Student: What is the target?

Tutor: It is KdsC, a 3-deoxy-D-manno-octulosonate 8-phosphate phosphatase from Deferribacterales, possibly just one domain of it. Our binder is a nanobody.

Student: Here is the target sequence: MIKYIFLDVDGVLTDGAIIYSEKHGEIKNFHVRDGLGIKLAQKLGYELFILTGRDSKVTEFRCLELGIENIYQGLSDKVAEYEKIKSRYGFIDEDAAYIGDDINDIALLKKVGFSATVSDAPEYVKDVVDMVVPIEGGKGAVRYFIEEIIKRNGQWEKVLDIY

And the starting nanobody: QVQLQESGGGLVQAGGSLRLSCAVSGSIFSFLRVGWYRQAPGKQREFVASIFPSGRTRYRDSVKGRFTISRDNAKNTVYLQMNSLKPEDTAVYYCNALLPATRETGGSVDYWGQGTQVTVSS

This is the structural model for those sequences.
């Protein structure tokens, strides 16, 4: 049963655009529907994790705003970090889900018990996942991914009782 | 090199209290996220609580309000105060210290203690 949900940031929680401001540095646009989905999953007892190769204060701010404190940035090898987290929490791959969008995610997408990508991901990423979310990155794709996990675990009735 | 030594475990009646300590050797204590994990026989290890260098804390929902994690930077020690203990809290408790990833390291570094037994009887 999936209990550990791993999220990529750029191209998944965001649309993957790199936006720079001379005054404010990097800008990222997140989607409010993903935010509610993340909070809902946490209320239902799922553990949420961020795995990203970039190191961004904006990402940290957004994650903390949503109550995600398992933030792993600056990663050169997402599988290596996932294995450390797995050992720390003592779960197996079948307990974990991951959504990623690019070539550097393929190794982890093949490893987790439930893998997904976004609709605007390259075909070679879509070919290796369990589910292609019918929503582009940054447009609510993570909300869809979370709801599908909750439904597959038979917990959707609990969602309707909360709200 | 960072080494962790847990202490304070033992046998306690349900409703009682224990305080676990994790002494952390080395000069980088102030940069570490330190946490407690527990494992009961035949079960997966599970997160209990953590404290960040900033002092921010996290708790597993089942212990929230009963357990308090704190750090003493002068003594390089992290404490877990466990109140209102229940039989289901029985486990080996492990201290973990995490040095966050940087662009140069590309990944986090974990340090683990050897564990301390907590047993809660009814």
């Amino acid at each position: 049963m999936i209990k550990y949900i791993f999220l990529d940031v750029d191209g998944v929680l965001t649309d993957g655009a790199i936006i720079y401001s001379e005054k404010h540095g990097e800008i990222k646009n997140f989607h409010v529907r993903d935010g509610l989905g993340i909070k809902l999953a946490q209320k239902l007892g799922y553990e949420l994790f961020i795995l990203t190769g970039r190191d961004s204060k904006v990402t940290e701010f957004r994650c903390l705003e949503l109550g995600i404190e398992n933030i792993y940035q600056g990663l050169s090898d997402k599988v290596a970090e996932y294995e450390k987290i797995k050992s720390r929490y003592g779960f197996i791959d079948e307990d974990a889900a991951y959504i990623g969008d690019d070539i550097n995610d393929i190794a982890l997408l093949k490893k987790v018990g439930f893998s997904a990508t976004v609709s605007d991901a390259p075909e070679y990423v879509k070919d290796v996942v369990d589910m292609v979310v019918p929503i582009e990155g940054g447009k609510g794709a993570v909300r869809y991914f979370i709801e599908e996990i909750i439904k597959r675990n038979g917990q959707w009735e609990k969602v309707l009782d909360i709200y | 090199q960072v080494q962790l030594q847990e202490s304070g475990g033992g046998l306690v009646q349900a409703g009682g209290s224990l305080r676990l300590s994790c002494a952390v050797s080395g000069s980088i204590f102030s940069f570490l996220r330190v946490g407690w994990y527990r494992q009961a026989p035949g079960k997966q290890r599970e997160f209990v609580a953590s404290i960040f260098p900033s002092g921010r804390t996290r708790y597993r929902d089942s212990v929230k309000g009963r357990f308090t994690i704190s750090r003493d930077n002068a003594k390089n020690t992290v404490y877990l105060q466990m109140n209102s203990l229940k039989p289901e809290d029985t486990a080996v408790y492990y201290c973990n210290a995490l040095l966050p990833a940087t662009r140069e390291t590309g990944g986090s570094v974990d340090y683990w203690g050897q564990g301390t037994q907590v047993t809660v009887s009814s």

Where do they meet?

Tutor: The target site spans strand residues E47 and I71 to Q73, loop residues D55, E69, N70 and G74 to D77, and helix residues E81, K84, R88 and Y89. The nanobody approaches mainly through CDR2 and CDR3. Numbering is sequential along each chain. All structures here are computed, so every effect on binding is a prediction rather than a measurement.

Student: Each candidate is compared with the parent, the best design so far. What does A101P in the binder's CDR3 do?

Tutor: It is predicted to improve binding. Alanine only grazes target Q73, G74 and L75, whereas proline rests against Y72 and L75, and binder R103 now reaches target D55. The ring probably adds nonpolar contact while stiffening the loop. This candidate becomes the parent.

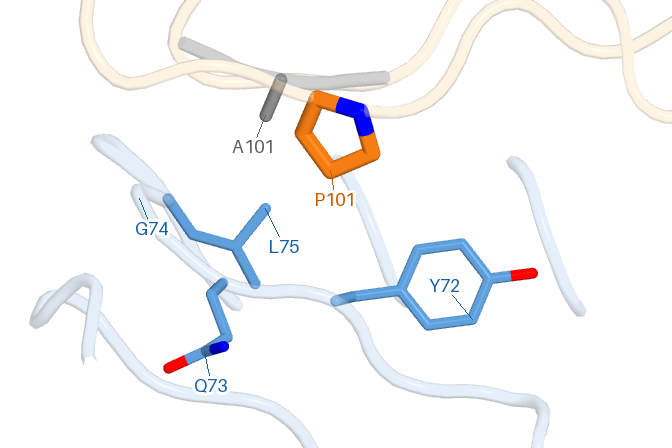
Binder mutation A101P beside target Y72, Q73, G74 and L75, with the old side chain gray, the new one orange and target residues blue. Here and below, any dashes link polar atoms that lie close in one sampled model; the text goes by what most predictions agree on, which may be fewer bonds.

Student: What about G107M, further along CDR3?

Tutor: Predicted affinity is about the same. Glycine skims target L75, E81 and K84. Methionine lies against K84, but binder R103 loses target D55, so the changes may offset each other. The parent stays.

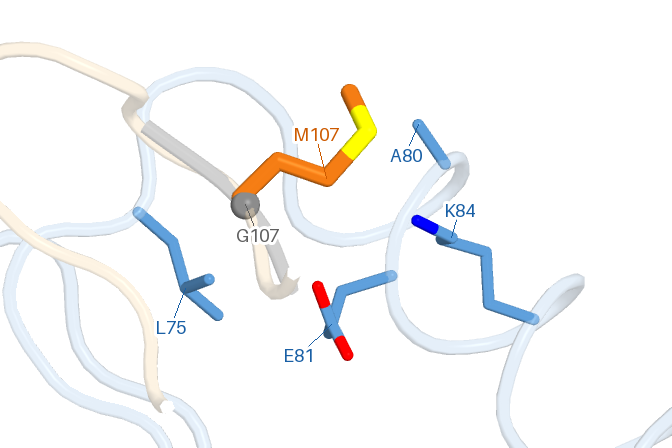
G107M with target L75, A80, E81 and K84.

Student: And G107S?

Tutor: Again, no real change in binding is expected. Serine adds a hydrogen bond to target K84, but such a bond may be worth little where water competes for it. Glycine remains.

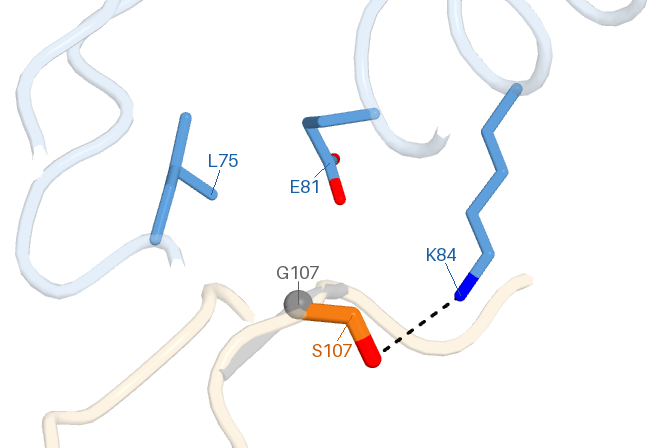
G107S near target L75, E81 and K84.

Student: Next door is S108D.

Tutor: That candidate is expected to be a much weaker binder. Serine hydrogen-bonds to target E81 and R88, and its backbone to E81 and K84. With aspartate, no reliable binding arrangement emerges. Repulsion from E81 is a plausible cause, and we keep serine.

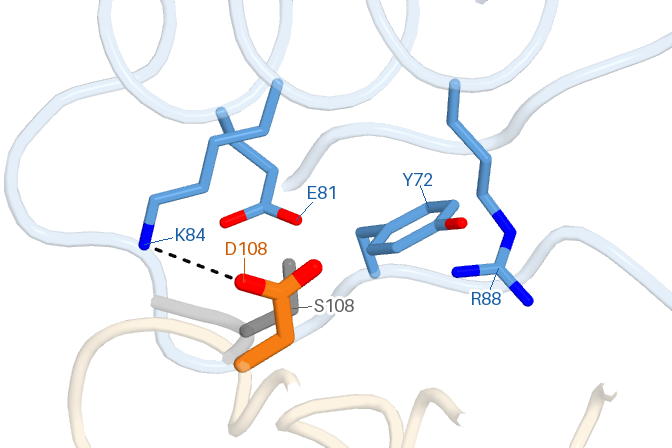
S108D among target Y72, E81, K84 and R88.

Student: How does T102I in CDR3 fare?

Tutor: It is predicted to impair binding severely, and is dropped. Threonine only brushes target G74, yet the isoleucine version cannot be placed on the target with confidence. That faint contact does not explain the result.

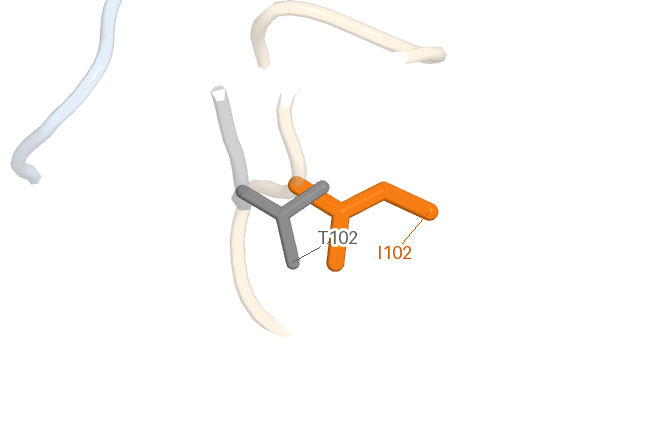
T102I, with no target residue close enough to be drawn.

Student: What happens with G106P in the same loop?

Tutor: The candidate is predicted to bind far more weakly, and its position on the target becomes uncertain. The glycine backbone hydrogen-bonds with target S76, including main chain to main chain. Proline lacks an amide hydrogen and restricts backbone angles, either of which could spoil that pairing. Glycine stays.

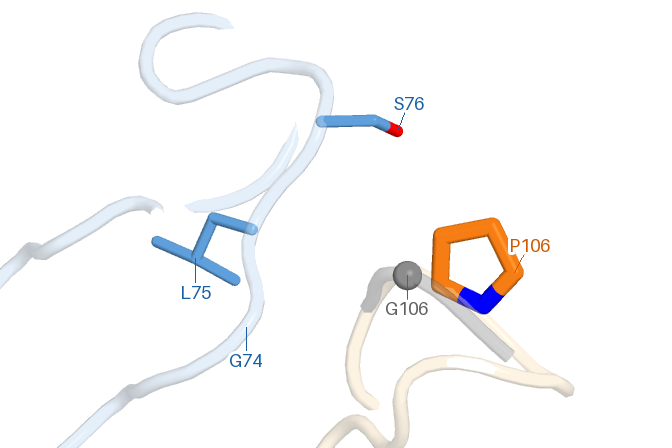
G106P alongside target G74, L75 and S76.

Student: R33E reverses a charge in CDR1. What follows?

Tutor: It is expected to enhance affinity. The parent's arginine hydrogen-bonds to target N70, while glutamate holds no lasting contact, and the nanobody shifts. Binder F52 gains target N70, and binder R56 takes over the salt bridge to target E47 from binder R58. That arginine now lies against target Y89, while framework Y37 and F47 leave target R88 and Y89, respectively.

The benefit may come from this rearrangement, or from removing a positive charge that sat near target R88 in the starting design. R33E joins A101P in the parent.

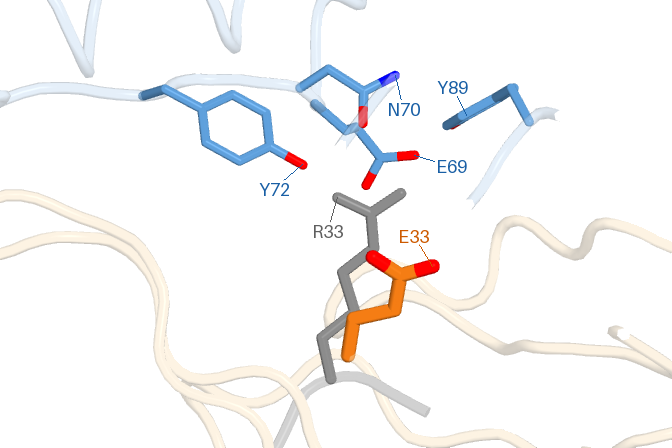
R33E with target E69, N70, Y72 and Y89.

Student: What does F52I do in CDR2?

Tutor: It is expected to reduce affinity. Phenylalanine lies against target E69 and N70, but isoleucine finds no stable partner. The nanobody moves, restoring contact between binder Y37 and target R88, but binder S54 loses its hydrogen bond to target E69 and binder R56 its salt bridge to target E47. The flat ring, which we keep, seems to position its CDR2 neighbors.

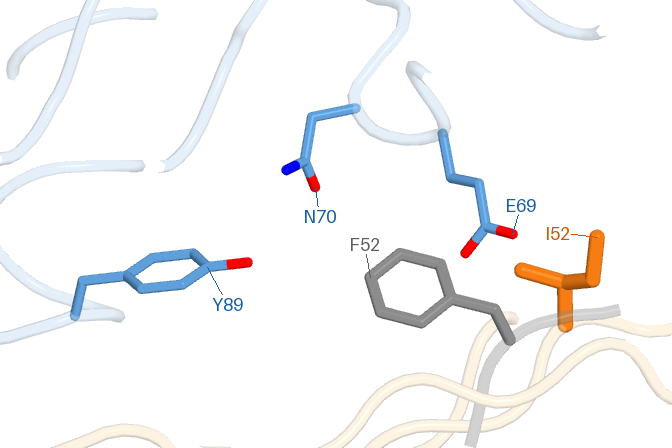
F52I near target E69, N70 and Y89.

Student: Back in CDR3, what about P101W?

Tutor: This candidate is predicted to bind more weakly. Tryptophan trades proline's contacts with target Y72 and L75 for D55 and Q73. Binder P100 and S108 pick up target Y72, and binder R103 forms a salt bridge with target D55, yet these apparently cannot replace proline's fit or rigidity. Proline stays.

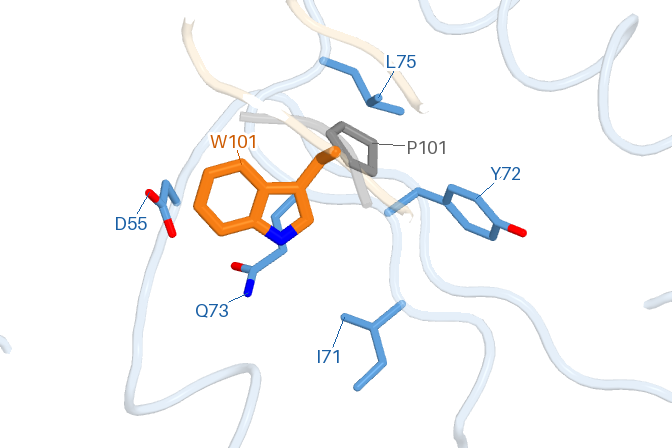
P101W amid target D55, I71, Y72, Q73 and L75.

Student: And D110G, near the end of CDR3?

Tutor: The mutation is predicted to impair binding. Aspartate forms a salt bridge with target R88, and glycine offers no steady contact in its place. The charge pair likely matters, so aspartate is retained.

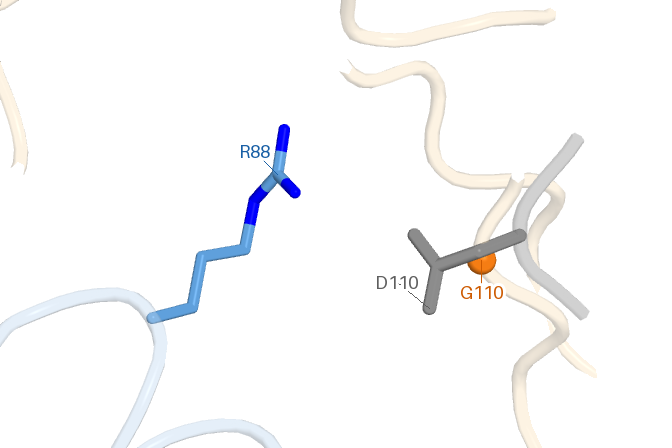
D110G opposite target R88.

Student: What about R103A in that loop?

Tutor: Binding is predicted to be essentially unchanged. In this parent, arginine only skirts target D55 and G74, as does alanine, while binder P101 gains target Q73. The long side chain seems to contribute little. The parent is unchanged.

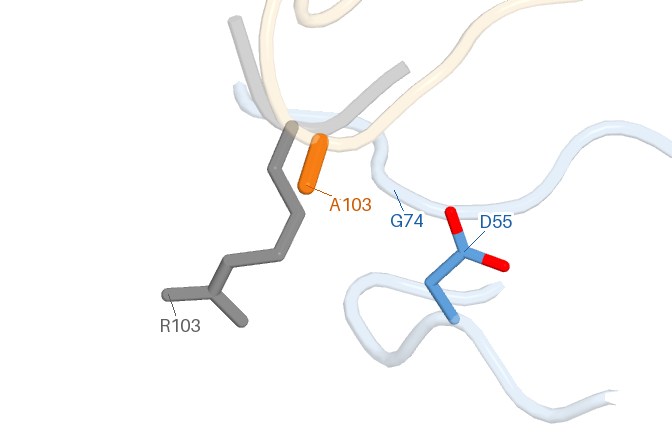
R103A near target D55 and G74.

Student: How does R58I in CDR2 turn out?

Tutor: It is expected to give a weaker binder. Arginine rests against target Y89, and isoleucine touches both Y89 and E47. Binder E33 also hydrogen-bonds to target Y89, and binder Y37 meets target R88 and hydrogen-bonds to its backbone. Despite those gains, losing a positive charge near acidic E47 may be costly. Arginine stays.

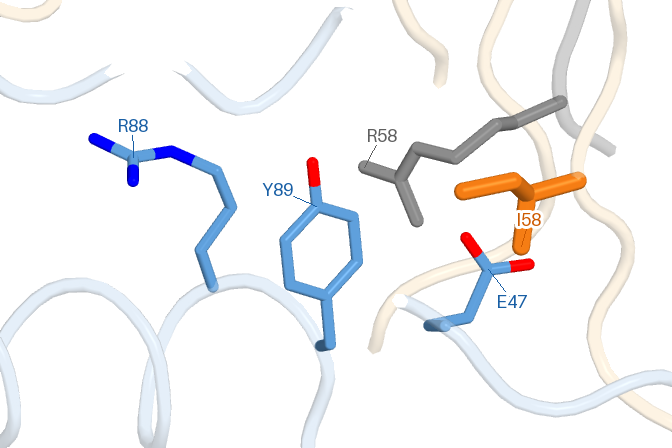
R58I with target E47, R88 and Y89.

Student: And R58W?

Tutor: It is expected to reduce affinity sharply, so it is also set aside. Tryptophan keeps target Y89, adds Y4, E47 and F49, and hydrogen-bonds to E47. Binder E33 and F47 gain target Y89, and binder Y37 gains target R88. The contacts alone do not explain the drop, though both replacements remove the charge and this one may also crowd the site.

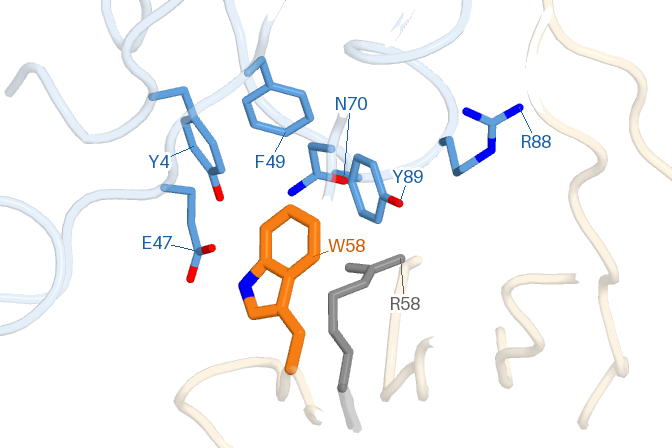
R58W among target Y4, E47, F49, N70, R88 and Y89.

Student: What does L32N do in CDR1?

Tutor: The candidate is predicted to bind more tightly. Leucine has no persistent target contact, while asparagine lightly touches target E69, I71 and Y72, and binder P101 gains target Q73. A small polar residue may suit this partly polar edge, though such light contacts leave the reason uncertain. L32N is carried into the parent.

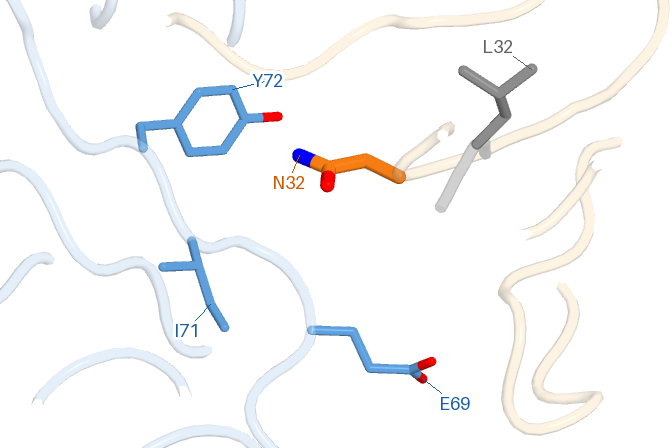
L32N near target E69, I71 and Y72, with the old binder laid onto the new pose.

Student: What comes of L98W in CDR3?

Tutor: It is predicted to impair binding. Both side chains lie against target Y72 and R88. Binder S108 gains a hydrogen bond to target R88, but binder S54 loses its backbone bond to target E69. The larger ring may nudge CDR2 out of place, and leucine stays.

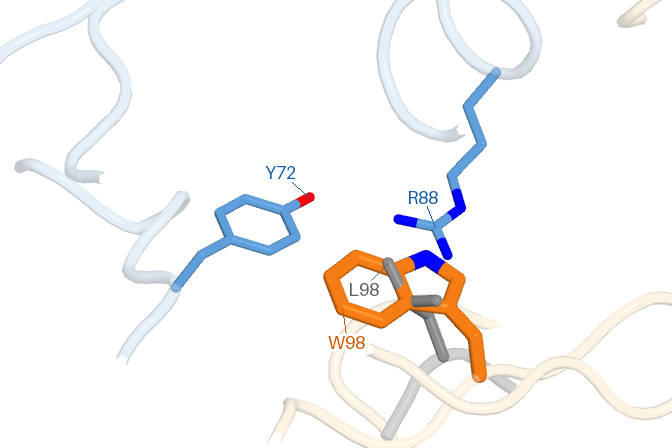
L98W beside target Y72 and R88.

Student: And R103T?

Tutor: Expected affinity is about level with the parent's. Arginine now rests against target D55, whereas threonine only grazes D55 and G74. As with alanine, shortening this side chain seems to matter little. The mutation is not adopted.

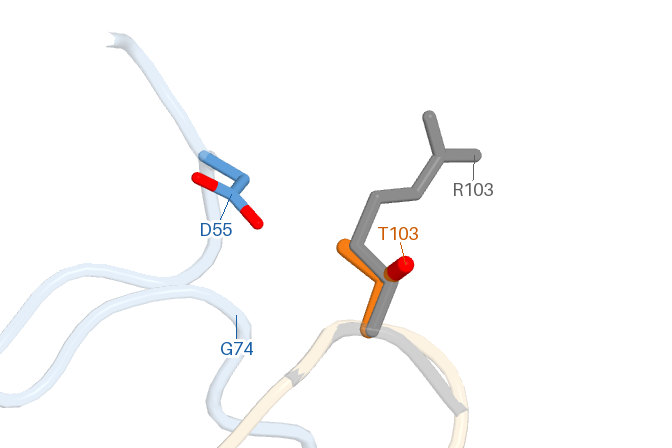
R103T with target D55 and G74.

Student: What about F52R in CDR2?

Tutor: That is expected to be a far weaker binder. Where phenylalanine lies against target E69 and N70, arginine keeps E69, forms a salt bridge with E47 and hydrogen-bonds to N70 and Y89. Binder S108 also gains a hydrogen bond to target K84. These contacts do not explain the loss, but binder R56 and R58 may already supply enough positive charge. With the isoleucine result, this suggests the aromatic ring matters, and it stays.

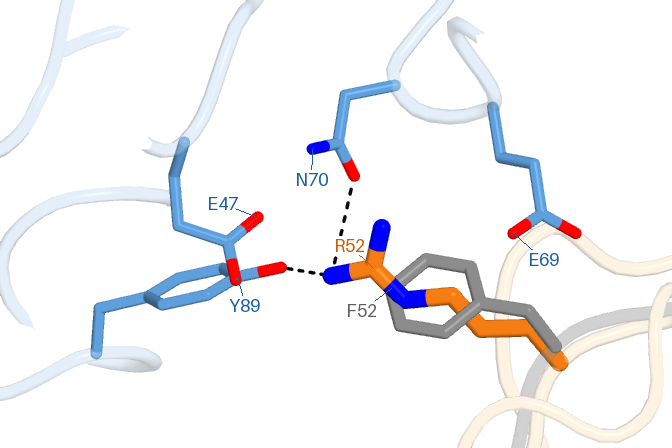
F52R among target E47, E69, N70 and Y89.

Student: And P101S in CDR3?

Tutor: It is expected to reduce affinity. Proline nestles against target Y72, Q73 and L75, while serine offers only a hydrogen bond to the Q73 backbone. Like alanine and tryptophan, it probably lacks proline's combination of compact nonpolar contact and rigidity. Proline is kept.

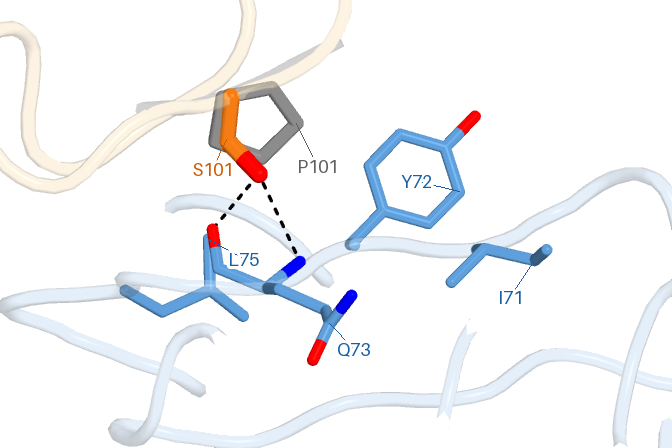
P101S beside target I71, Y72, Q73 and L75.

Student: Which design is best overall?

Tutor: The one carrying L32N, R33E and A101P. It is predicted to bind far more tightly than the starting nanobody, with a confidently modeled interface. Its sequence is: QVQLQESGGGLVQAGGSLRLSCAVSGSIFSFNEVGWYRQAPGKQREFVASIFPSGRTRYRDSVKGRFTISRDNAKNTVYLQMNSLKPEDTAVYYCNALLPPTRETGGSVDYWGQGTQVTVSS

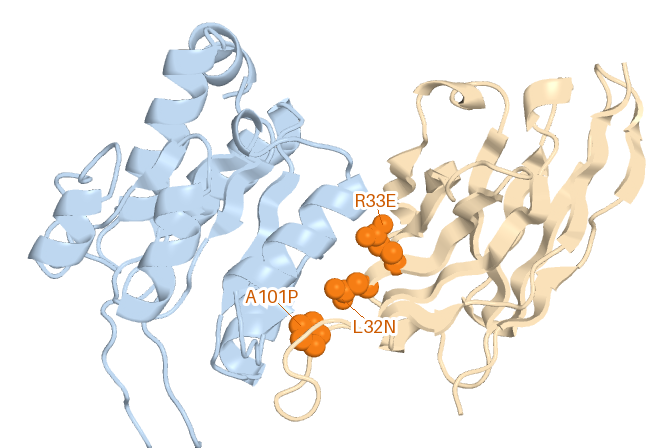
The final complex, with the target pale blue, the binder pale orange and side chains that differ from the start as orange spheres.

Student: So what does this target want from a binder?

Tutor: In CDR3, the predictions favor proline at 101 against target Y72, Q73 and L75, and a moderately sized hydrophobe, L98, against target Y72 and R88. They also favor G106 for backbone pairing with target S76, a small neutral S108 at target E81 and K84, and acidic D110 opposite target R88.

In CDR2, they favor aromatic F52 against target E69 and N70, and positively charged R58 at target Y89. Binder S54 hydrogen-bonds to target E69, and binder R56 forms salt bridges with target E47 and E69, though neither position is mutated here. In CDR1, polar N32 and acidic E33 are preferred despite little direct contact.

Binder positions 103 and 107 tolerate the replacements tried. The predictions argue against tryptophan at 58, 98 or 101, arginine at 52, isoleucine at 52, 58 or 102, proline at 106, aspartate at 108 and removing the acid at 110. They favor side chains that fit this surface over those that merely add contacts.